The binder covered a surface of the toxin MazF made up of several strands and the loops adjoining them. Exposed hydrophobic side chains lay along the strands, one loop presented a leucine among polar neighbours, and a group of basic and hydroxyl-bearing residues bordered the site.

The target sequence was: MGLFVKGDIVVIPFPFSDLSSVKRRPALVIAPVSGDDLILCQITSKYHSDTSSIPLHPLDLISGSLKEMSYIRPDKLFTADVSMIQYTLGHVTDPIMQSVVNTIISIIRW

The starting design, a minibinder of 65 residues, was: GVDAARAARDLAELLRQGMSADDAKREIARRHGMSEKQFENFEFFHRHFRPILDPESAAALYEDD

Predicted complex (target, then binder):
């Protein structure tokens, strides 16, 4: 069991689009799962016009900081092993987290 | 050049067709002309990051910000 909780923004290593090297990307912790895995949700600075993206302003954090406005993408869920987490950037407010969870529920309940 | 998002989509398709993970990764590396380092990165991230809702979730992870 890792020390990461729902609402944490964590940093994971991820390759550049050409696979030449690795960069750091933020992701939102949705839930821990068995086997030391986390369910994570993509955070990107790139706007997508789909209806699922949730704006994440720097003021939507109760701790930590973001350099710029970002977007949480609740339909872009993935698992990763806790060993992939490099550090915690911050933690989102409860209203943001509720909005994210409600959007995920809406997608999977359909 | 190598495009990780396209490689990830191609890999997902080969896996859907029933190809073993090892064979599929090697075939994609061959098709895309990956260097040894690029293949190591590709294999590492395929092993450690798995999409939940759809295959495009993996491709989206490779998008540059």
């Amino acid at each position: 069991m890792g020390l990461f909780v729902k609402g944490d923004i964590v940093v994971i290593p991820f390759p550049f689009s050409d696979l030449s090297s690795v960069k750091r990307r933020p992701a939102l912790v949705i839930a821990p799962v068995s086997g030391d895995d986390l369910i994570l949700c993509q955070i990107t600075s790139k706007y997508h016009s789909d209806t699922s993206s949730i704006p994440l302003h720097p003021l939507d954090l109760i701790s930590g900081s973001l350099k710029e406005m970002s977007y949480i993408r609740p339909d872009k869920l993935f698992t990763a092993d806790v060993s992939m987490i490099q550090y915690t950037l911050g933690h989102v407010t409860d209203p943001i987290m509720q909005s994210v969870v409600n959007t995920i529920i809406s997608i999977i309940r359909w | 050049g190598v495009d990780a998002a396209r490689a990830a989509r191609d890999l997902a398709e080969l896996l859907r067709q029933g190809m073993s993970a090892d064979d599929a990764k090697r075939e994609i590396a061959r098709r895309h002309g990956m260097s040894e380092k690029q293949f190591e990165n590709f294999e590492f991230f395929h092993r450690h990051f798995r999409p939940i809702l759809d295959p495009e979730s993996a491709a989206a992870l490779y998008e540059d910000d």

The binder's N-terminus and third helix gathered around target L19, while binder F45 and F49 lay against a hydrophobic patch that included target F14 and M84. Binder R50 and I52 paired with the backbone of the target strand containing L77 and T79, and an acidic tail reached target K23 and R25. In each round, a script chose mutations and applied them to the working design, the best obtained up to that point. Every structure and binding outcome described here came from computation, and none was measured.

## Round 1: positions 49 and 64

Mutating F to H at position 49 and D to N at position 64 left predicted binding essentially unchanged. H49 kept target F14 but gave up I12, F78, A80 and M84, instead forming a hydrogen bond to the P13 backbone. N64 lost the bonds to target S17 and replaced the salt bridge to K23 with a hydrogen bond. New polar contacts may have offset these losses. The starting design was retained.

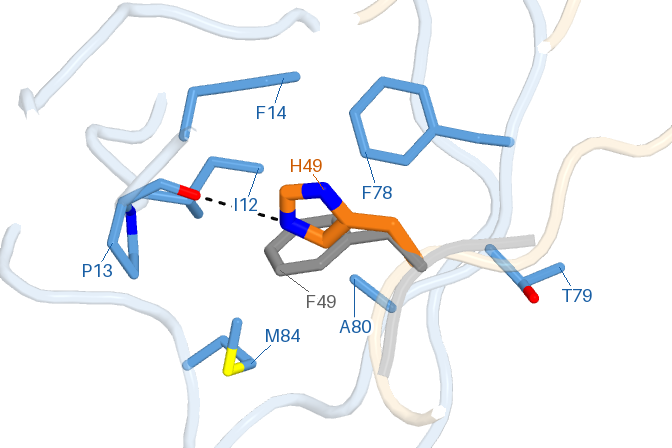
F to H at position 49 near target P13, F14 and F78, with the old side chain gray, the new one orange and target residues blue. Only one of the repeated predictions is pictured each time, with dashes for its possible hydrogen bonds; the discussion ignores those that don't recur across predictions.

## Round 2: position 4

A to Q at position 4 was predicted to destabilize the complex and was discarded. A4, in the first helix, had rested against target S17 and L19, sharing a backbone hydrogen bond with S17. Glutamine may have been too large for so close an approach, but it could not be placed reliably, leaving that explanation tentative.

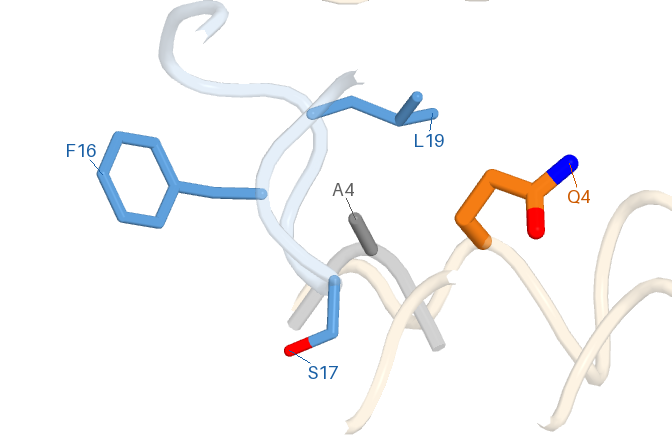
A to Q at position 4, with target F16, S17 and L19.

## Round 3: positions 41 and 63

N to Y at position 41, paired with E to V at position 63, was comparable by the score and was not kept. Y41 traded a hydrogen bond to the target L19 backbone for packing against L19, S21 and V22. V63 exchanged polar links to target R25, H48 and R73 for contact with F14 and F16 and backbone bonds to P15 and S17. This considerable rearrangement brought no net advantage.

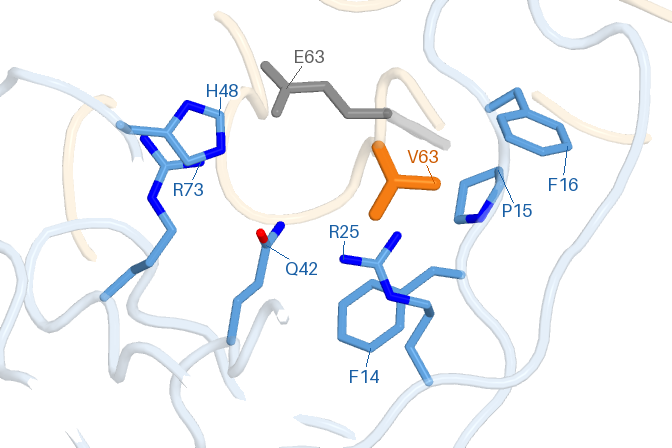
E to V at position 63, with target F14, F16, R25 and R73.

## Round 4: position 61

L to I at position 61 had little effect on predicted stability, so the working design stood. In the binder's long terminal loop, isoleucine still met target F14 but touched P15 in place of F78, apparently exchanging one nonpolar contact for a similar one.

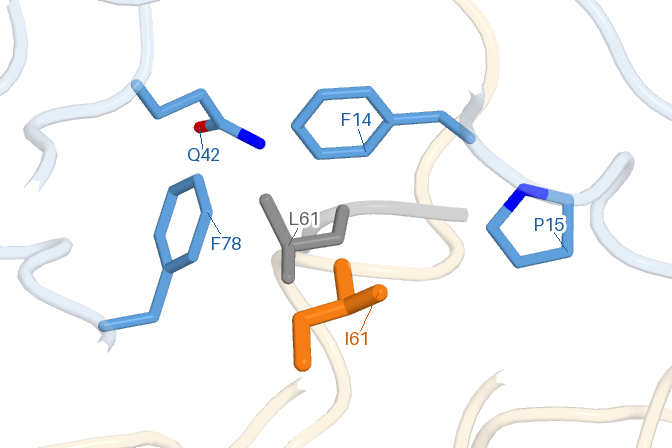
L to I at position 61, beside target F14, P15 and F78.

## Round 5: positions 61 and 63

The combination of L to F at position 61 and E to M at position 63 was neutral by the score and was set aside. F61 preserved contact with target F14 and F78, and its backbone bonded to Q42. M63 lay against target F14 and R25 without the glutamate's polar links. As in round 3, the charge at position 63 appeared replaceable.

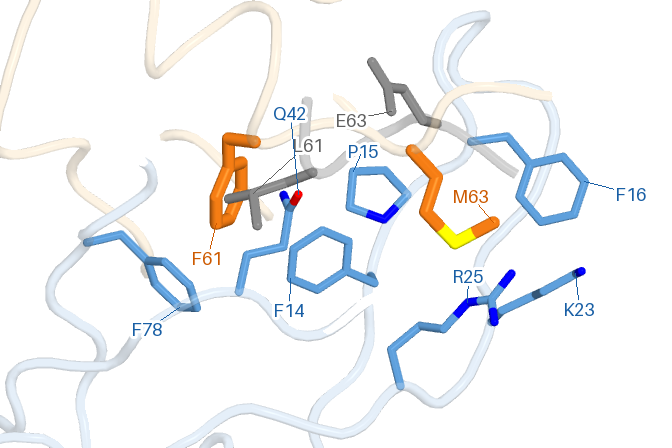
L to F at position 61 and E to M at position 63, with target F14, R25, Q42 and F78.

## Round 6: position 41

N to I at position 41 was predicted to boost binding, and this variant became the working design. The asparagine, in the third helix, had bonded to the backbone of target L19, whereas isoleucine nestled against L19, S21 and V22. A branched hydrocarbon plausibly suited the leucine and valine there. Tyrosine had reached the same residues in round 3 without a gain, so either shape mattered or its companion mutation had masked a benefit.

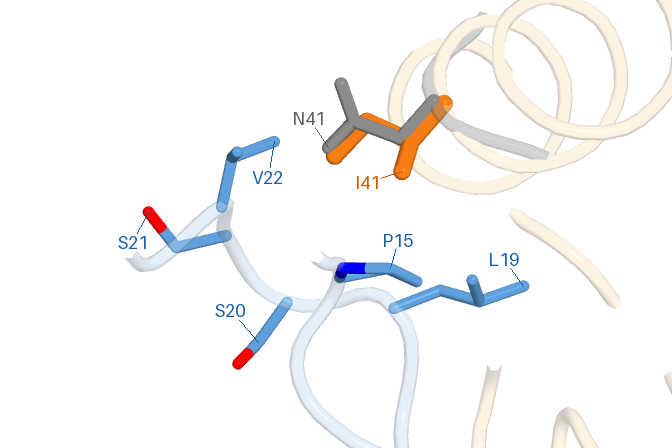
N to I at position 41, with target L19, S21 and V22.

## Round 7: positions 45 and 65

F to L at position 45 together with D to Q at position 65 was inferior by the score and was rejected. F45 had spanned target P13, F14, P15 and V22, of which leucine reached only P15. Q65 lost the aspartate's hydrogen bonds to target T44 and S45 and merely grazed R25 and K46. Either the smaller hydrophobic surface or the loosened tail could have been responsible.

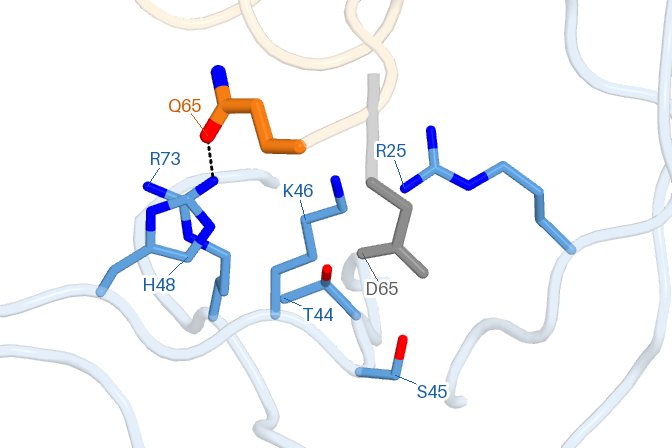
D to Q at position 65, near target R25, T44, S45 and K46.

## Round 8: positions 41 and 61

Changing I to V at position 41 and L to H at position 61 was predicted to diminish binding, and neither mutation was kept. Valine, a carbon shorter, made only glancing contact with target P15, L19 and V22. H61 touched target F78 as well as F14, but brought a polar ring to this nonpolar patch. Reduced reach at position 41 was a plausible cause, although the two effects were not separated.

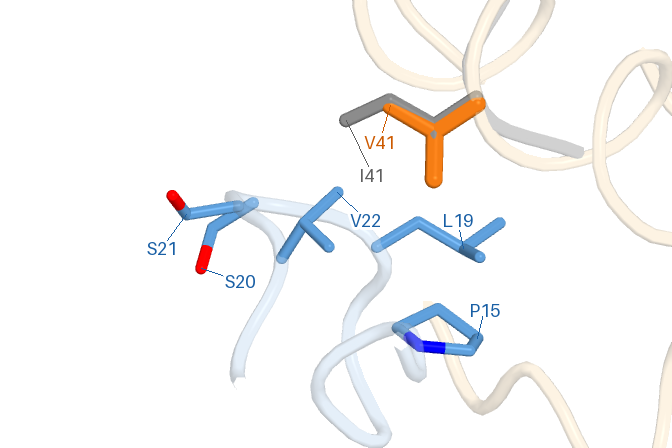
I to V at position 41, with target P15, L19 and V22.

## Round 9: positions 48 and 65

With H to E at position 48 and D to E at position 65, predicted stability stayed level and the working design was unaltered. E48 remained against target M84 but lost a hydrogen bond to D81. E65 gave up target T44 and S45 while forming a salt bridge with R25 and bonding through its backbone to K46. Retaining a negative charge near these basic residues may have compensated.

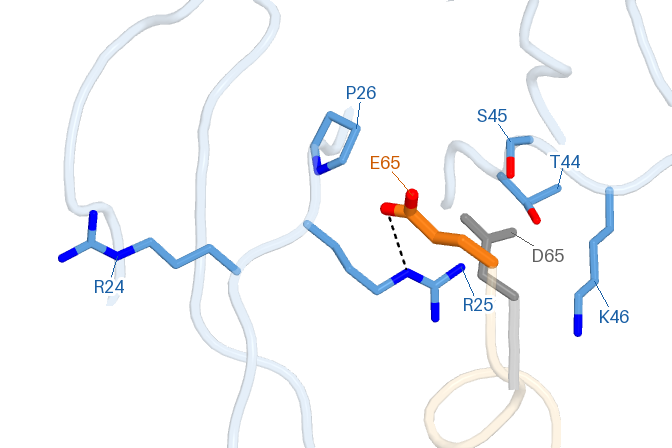
D to E at position 65, with target R25, T44, S45 and K46.

## Round 10: position 50

R to K at position 50 was about equal by the score and was not adopted. Both residues made the same backbone hydrogen bond with target T79, an interaction that an exchange of basic side chains would be expected to preserve.

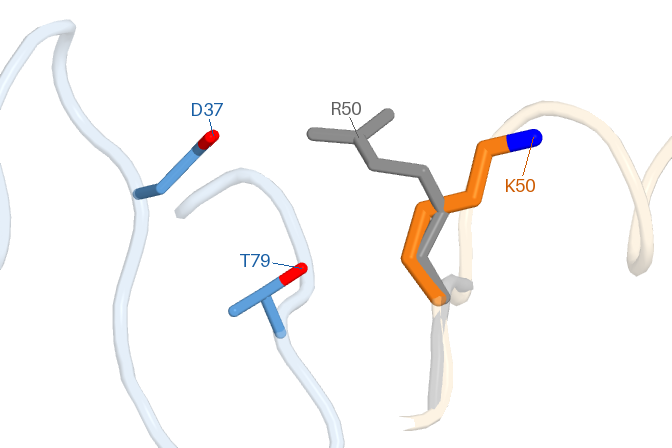
R to K at position 50, beside target D37 and T79.

## Round 11: positions 45 and 64

F to Y at position 45 and D to A at position 64 were jointly predicted to destabilize the complex and were dropped. Y45 retained the aromatic packing and added a hydrogen bond to the target P13 backbone. A64, however, lost the bonds to target S17, and elsewhere binder I41 parted from target V22 and binder H48 from target D81. The S17 bonds had also vanished in round 1 without a net penalty, so their loss was an incomplete explanation.

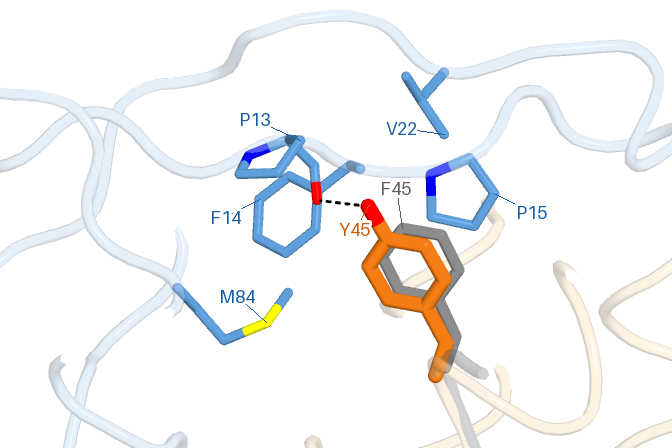
F to Y at position 45, with target P13, F14, P15 and V22.

## Round 12: position 49

Predicted binding diminished with R in place of F at position 49, so phenylalanine stayed. Arginine still reached target F78, A80 and M84 and bonded to the P13 backbone, but it lost I12, and binder F45 lost target F14. Since histidine had been tolerated here in round 1, the likely cost lay in placing a long, charged side chain on a hydrophobic patch with no acidic partner.

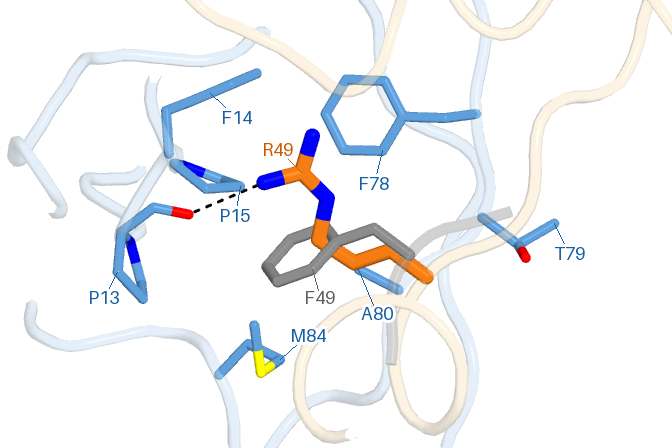
F to R at position 49, among target P13, F14, F78 and M84.

## Round 13: positions 48 and 60

H to N at position 48 with A to W at position 60 was predicted to stabilize the complex, and both entered the working design. A60 had touched target K76 and bonded through its backbone to Q42, whereas the broad indole of W60 lay across target Q42, K76, L77 and F78. N48 kept target M84 but lost the bond to D81, and binder R50 gained a hydrogen bond to target T79. The added tryptophan surface seemed the likelier source of the gain, though neither mutation was tested alone.

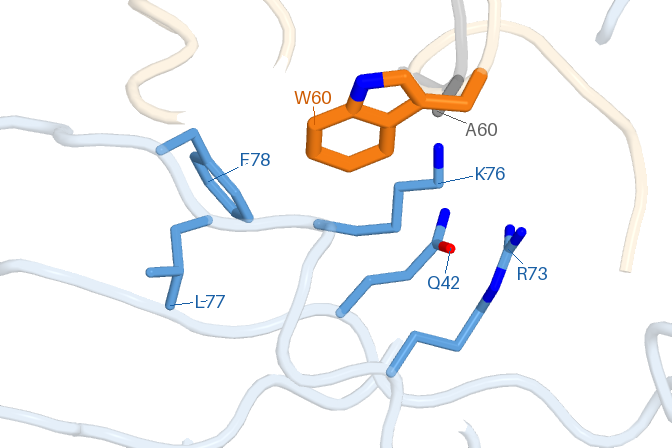
A to W at position 60, with target Q42, K76, L77 and F78.

## Round 14: positions 38 and 42

The variant carrying Q to E at position 38 and F to Y at position 42 was inferior by the score and went no further. Both helix residues still contacted target L19, but the bond from position 38 to the target D18 backbone disappeared, and binder Y62 lost target L19. Glutamate cannot donate a hydrogen bond as glutamine does, and target D18 may have repelled it. The new tyrosine hydroxyl could also have contributed.

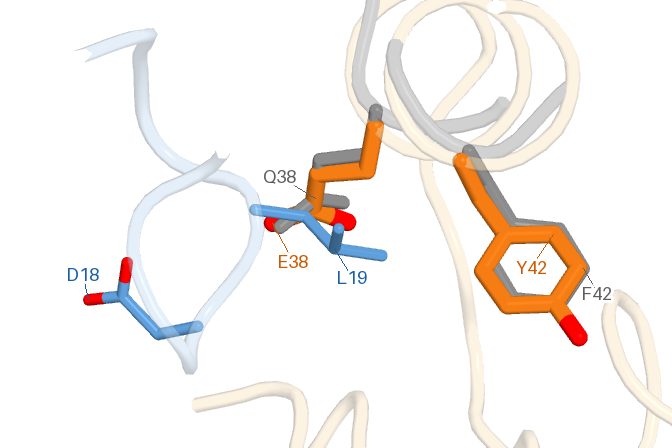
Q to E at position 38 and F to Y at position 42, with target D18 and L19.

## Round 15: positions 4 and 49

A to G at position 4 combined with F to L at position 49 proved superior by the score, and both were carried forward. G4 preserved the backbone bond to target S17 while shedding the alanine's packing against S17 and L19. L49 maintained hydrophobic contact with target F14, F78 and M84 but no longer reached I12 or A80. The contacts did not explain the improvement, and neither mutation could be credited individually.

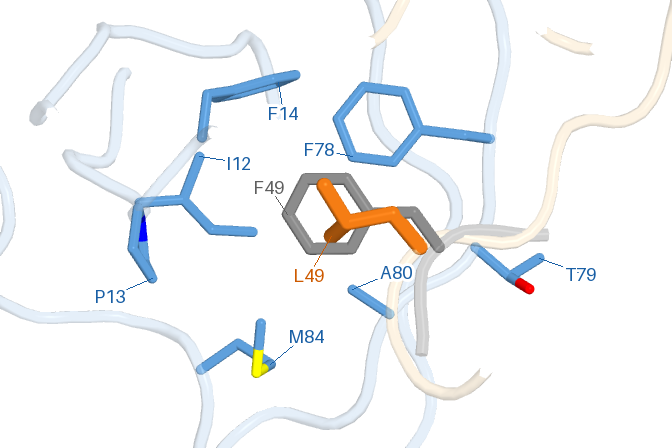
F to L at position 49, with target I12, F14, F78, A80 and M84.

## Round 16: position 35

S to T at position 35 made no appreciable difference to predicted binding and was not retained. Neither loop residue engaged the target consistently, so the extra methyl group presumably had little to act on.

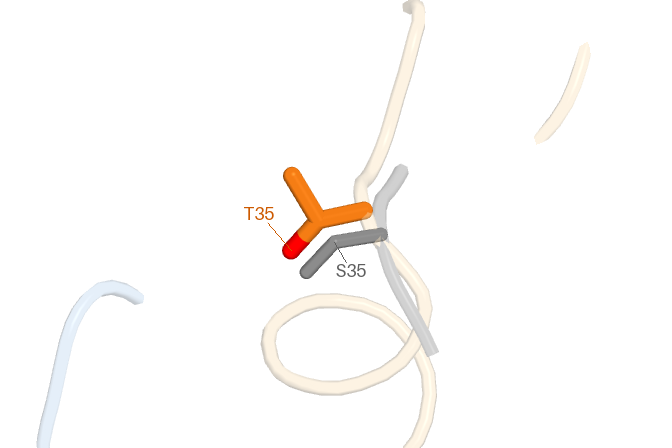
S to T at position 35, with no target residue near enough to be drawn.

## Round 17: positions 37 and 51

Together, K to Q at position 37 and P to L at position 51 were predicted to diminish binding and were discarded. Q37 lost the lysine's hydrogen bond to the target S20 backbone, while L51, like the proline, only brushed target L77 and F78. Binder W60 also lost target L77. The missing bond may have mattered, or proline may have stiffened the segment that paired with the target strand.

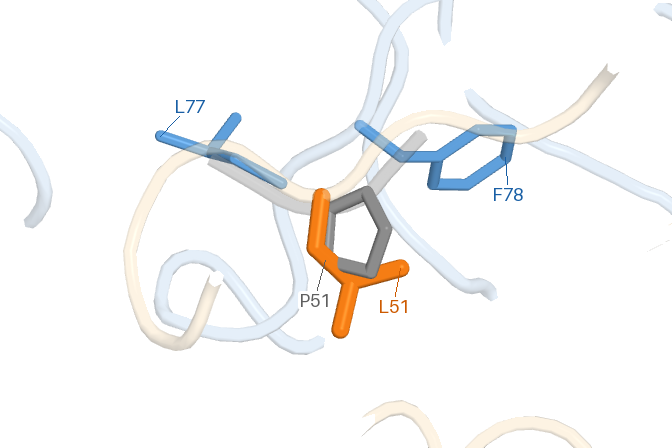
P to L at position 51, near target L77 and F78.

## Round 18: position 61

L to M at position 61 left predicted stability much as before, and leucine remained. The flexible methionine reached target F78 in addition to F14, while binder W60 lost contact with target L77, changes that may have cancelled.

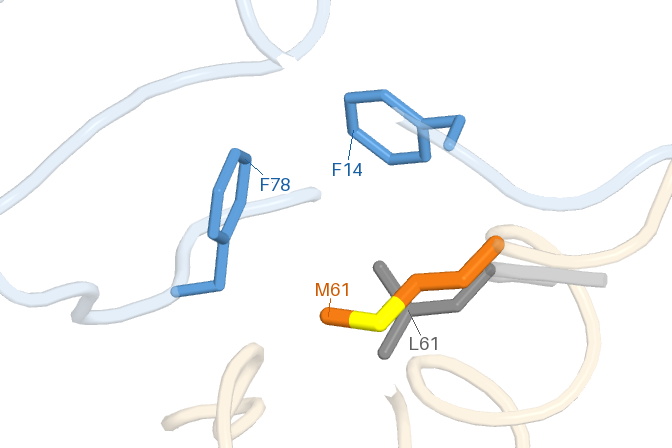
L to M at position 61, with target F14 and F78.

## Round 19: position 2

By the score, V to I at position 2 was on a par with the working design, which it did not replace. Isoleucine touched target D18 as well as L19, but extra hydrocarbon beside a charged residue probably offered little.

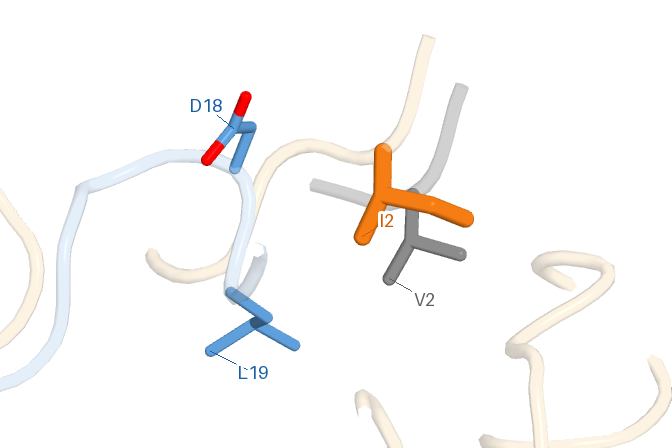
V to I at position 2, beside target D18 and L19.

## The resulting design and the preferences of the site

The best design overall was the one from round 15, which was far superior to the start by the score and had a confidently predicted interface. It carried A to G at position 4, N to I at position 41, H to N at position 48, F to L at position 49 and A to W at position 60.

Its sequence was: GVDGARAARDLAELLRQGMSADDAKREIARRHGMSEKQFEIFEFFHRNLRPILDPESAAWLYEDD

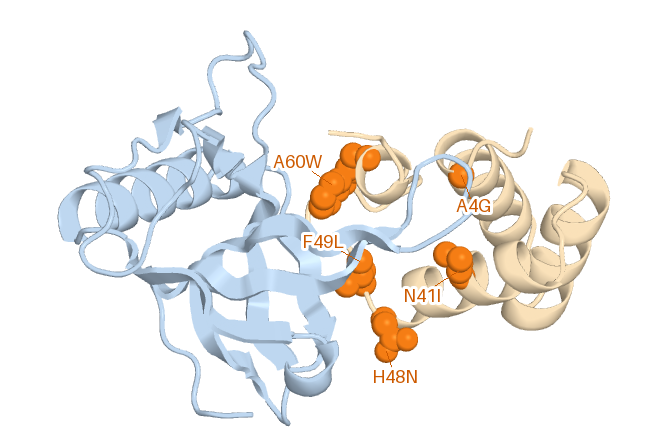
The final complex, with the target pale blue, the binder pale orange and side chains that differ from the start shown as orange spheres.

The predictions favored hydrophobic side chains fitted to each part of the site. The clearest case was isoleucine at binder position 41, against target L19 and V22. Support for tryptophan at position 60, over target K76 to F78, for leucine at 49, against target F14, F78 and M84, and for keeping phenylalanine at 45 came from paired mutations and was less direct. Position 61 accepted several nonpolar residues about equally.

Around this core, the favored designs kept backbone bonds from binder positions 50 and 52 to the target strand, and from a very small residue at position 4 to target S17. They also retained binder K37 and Q38 as hydrogen-bond donors to the target loop, and an acid at position 65 near target R25. The predictions argued most directly against glutamine at position 4 and arginine at 49. More tentatively, they favored avoiding smaller side chains at 41 and 45, added ring hydroxyls at 42 and 45, and the removal of proline at 51.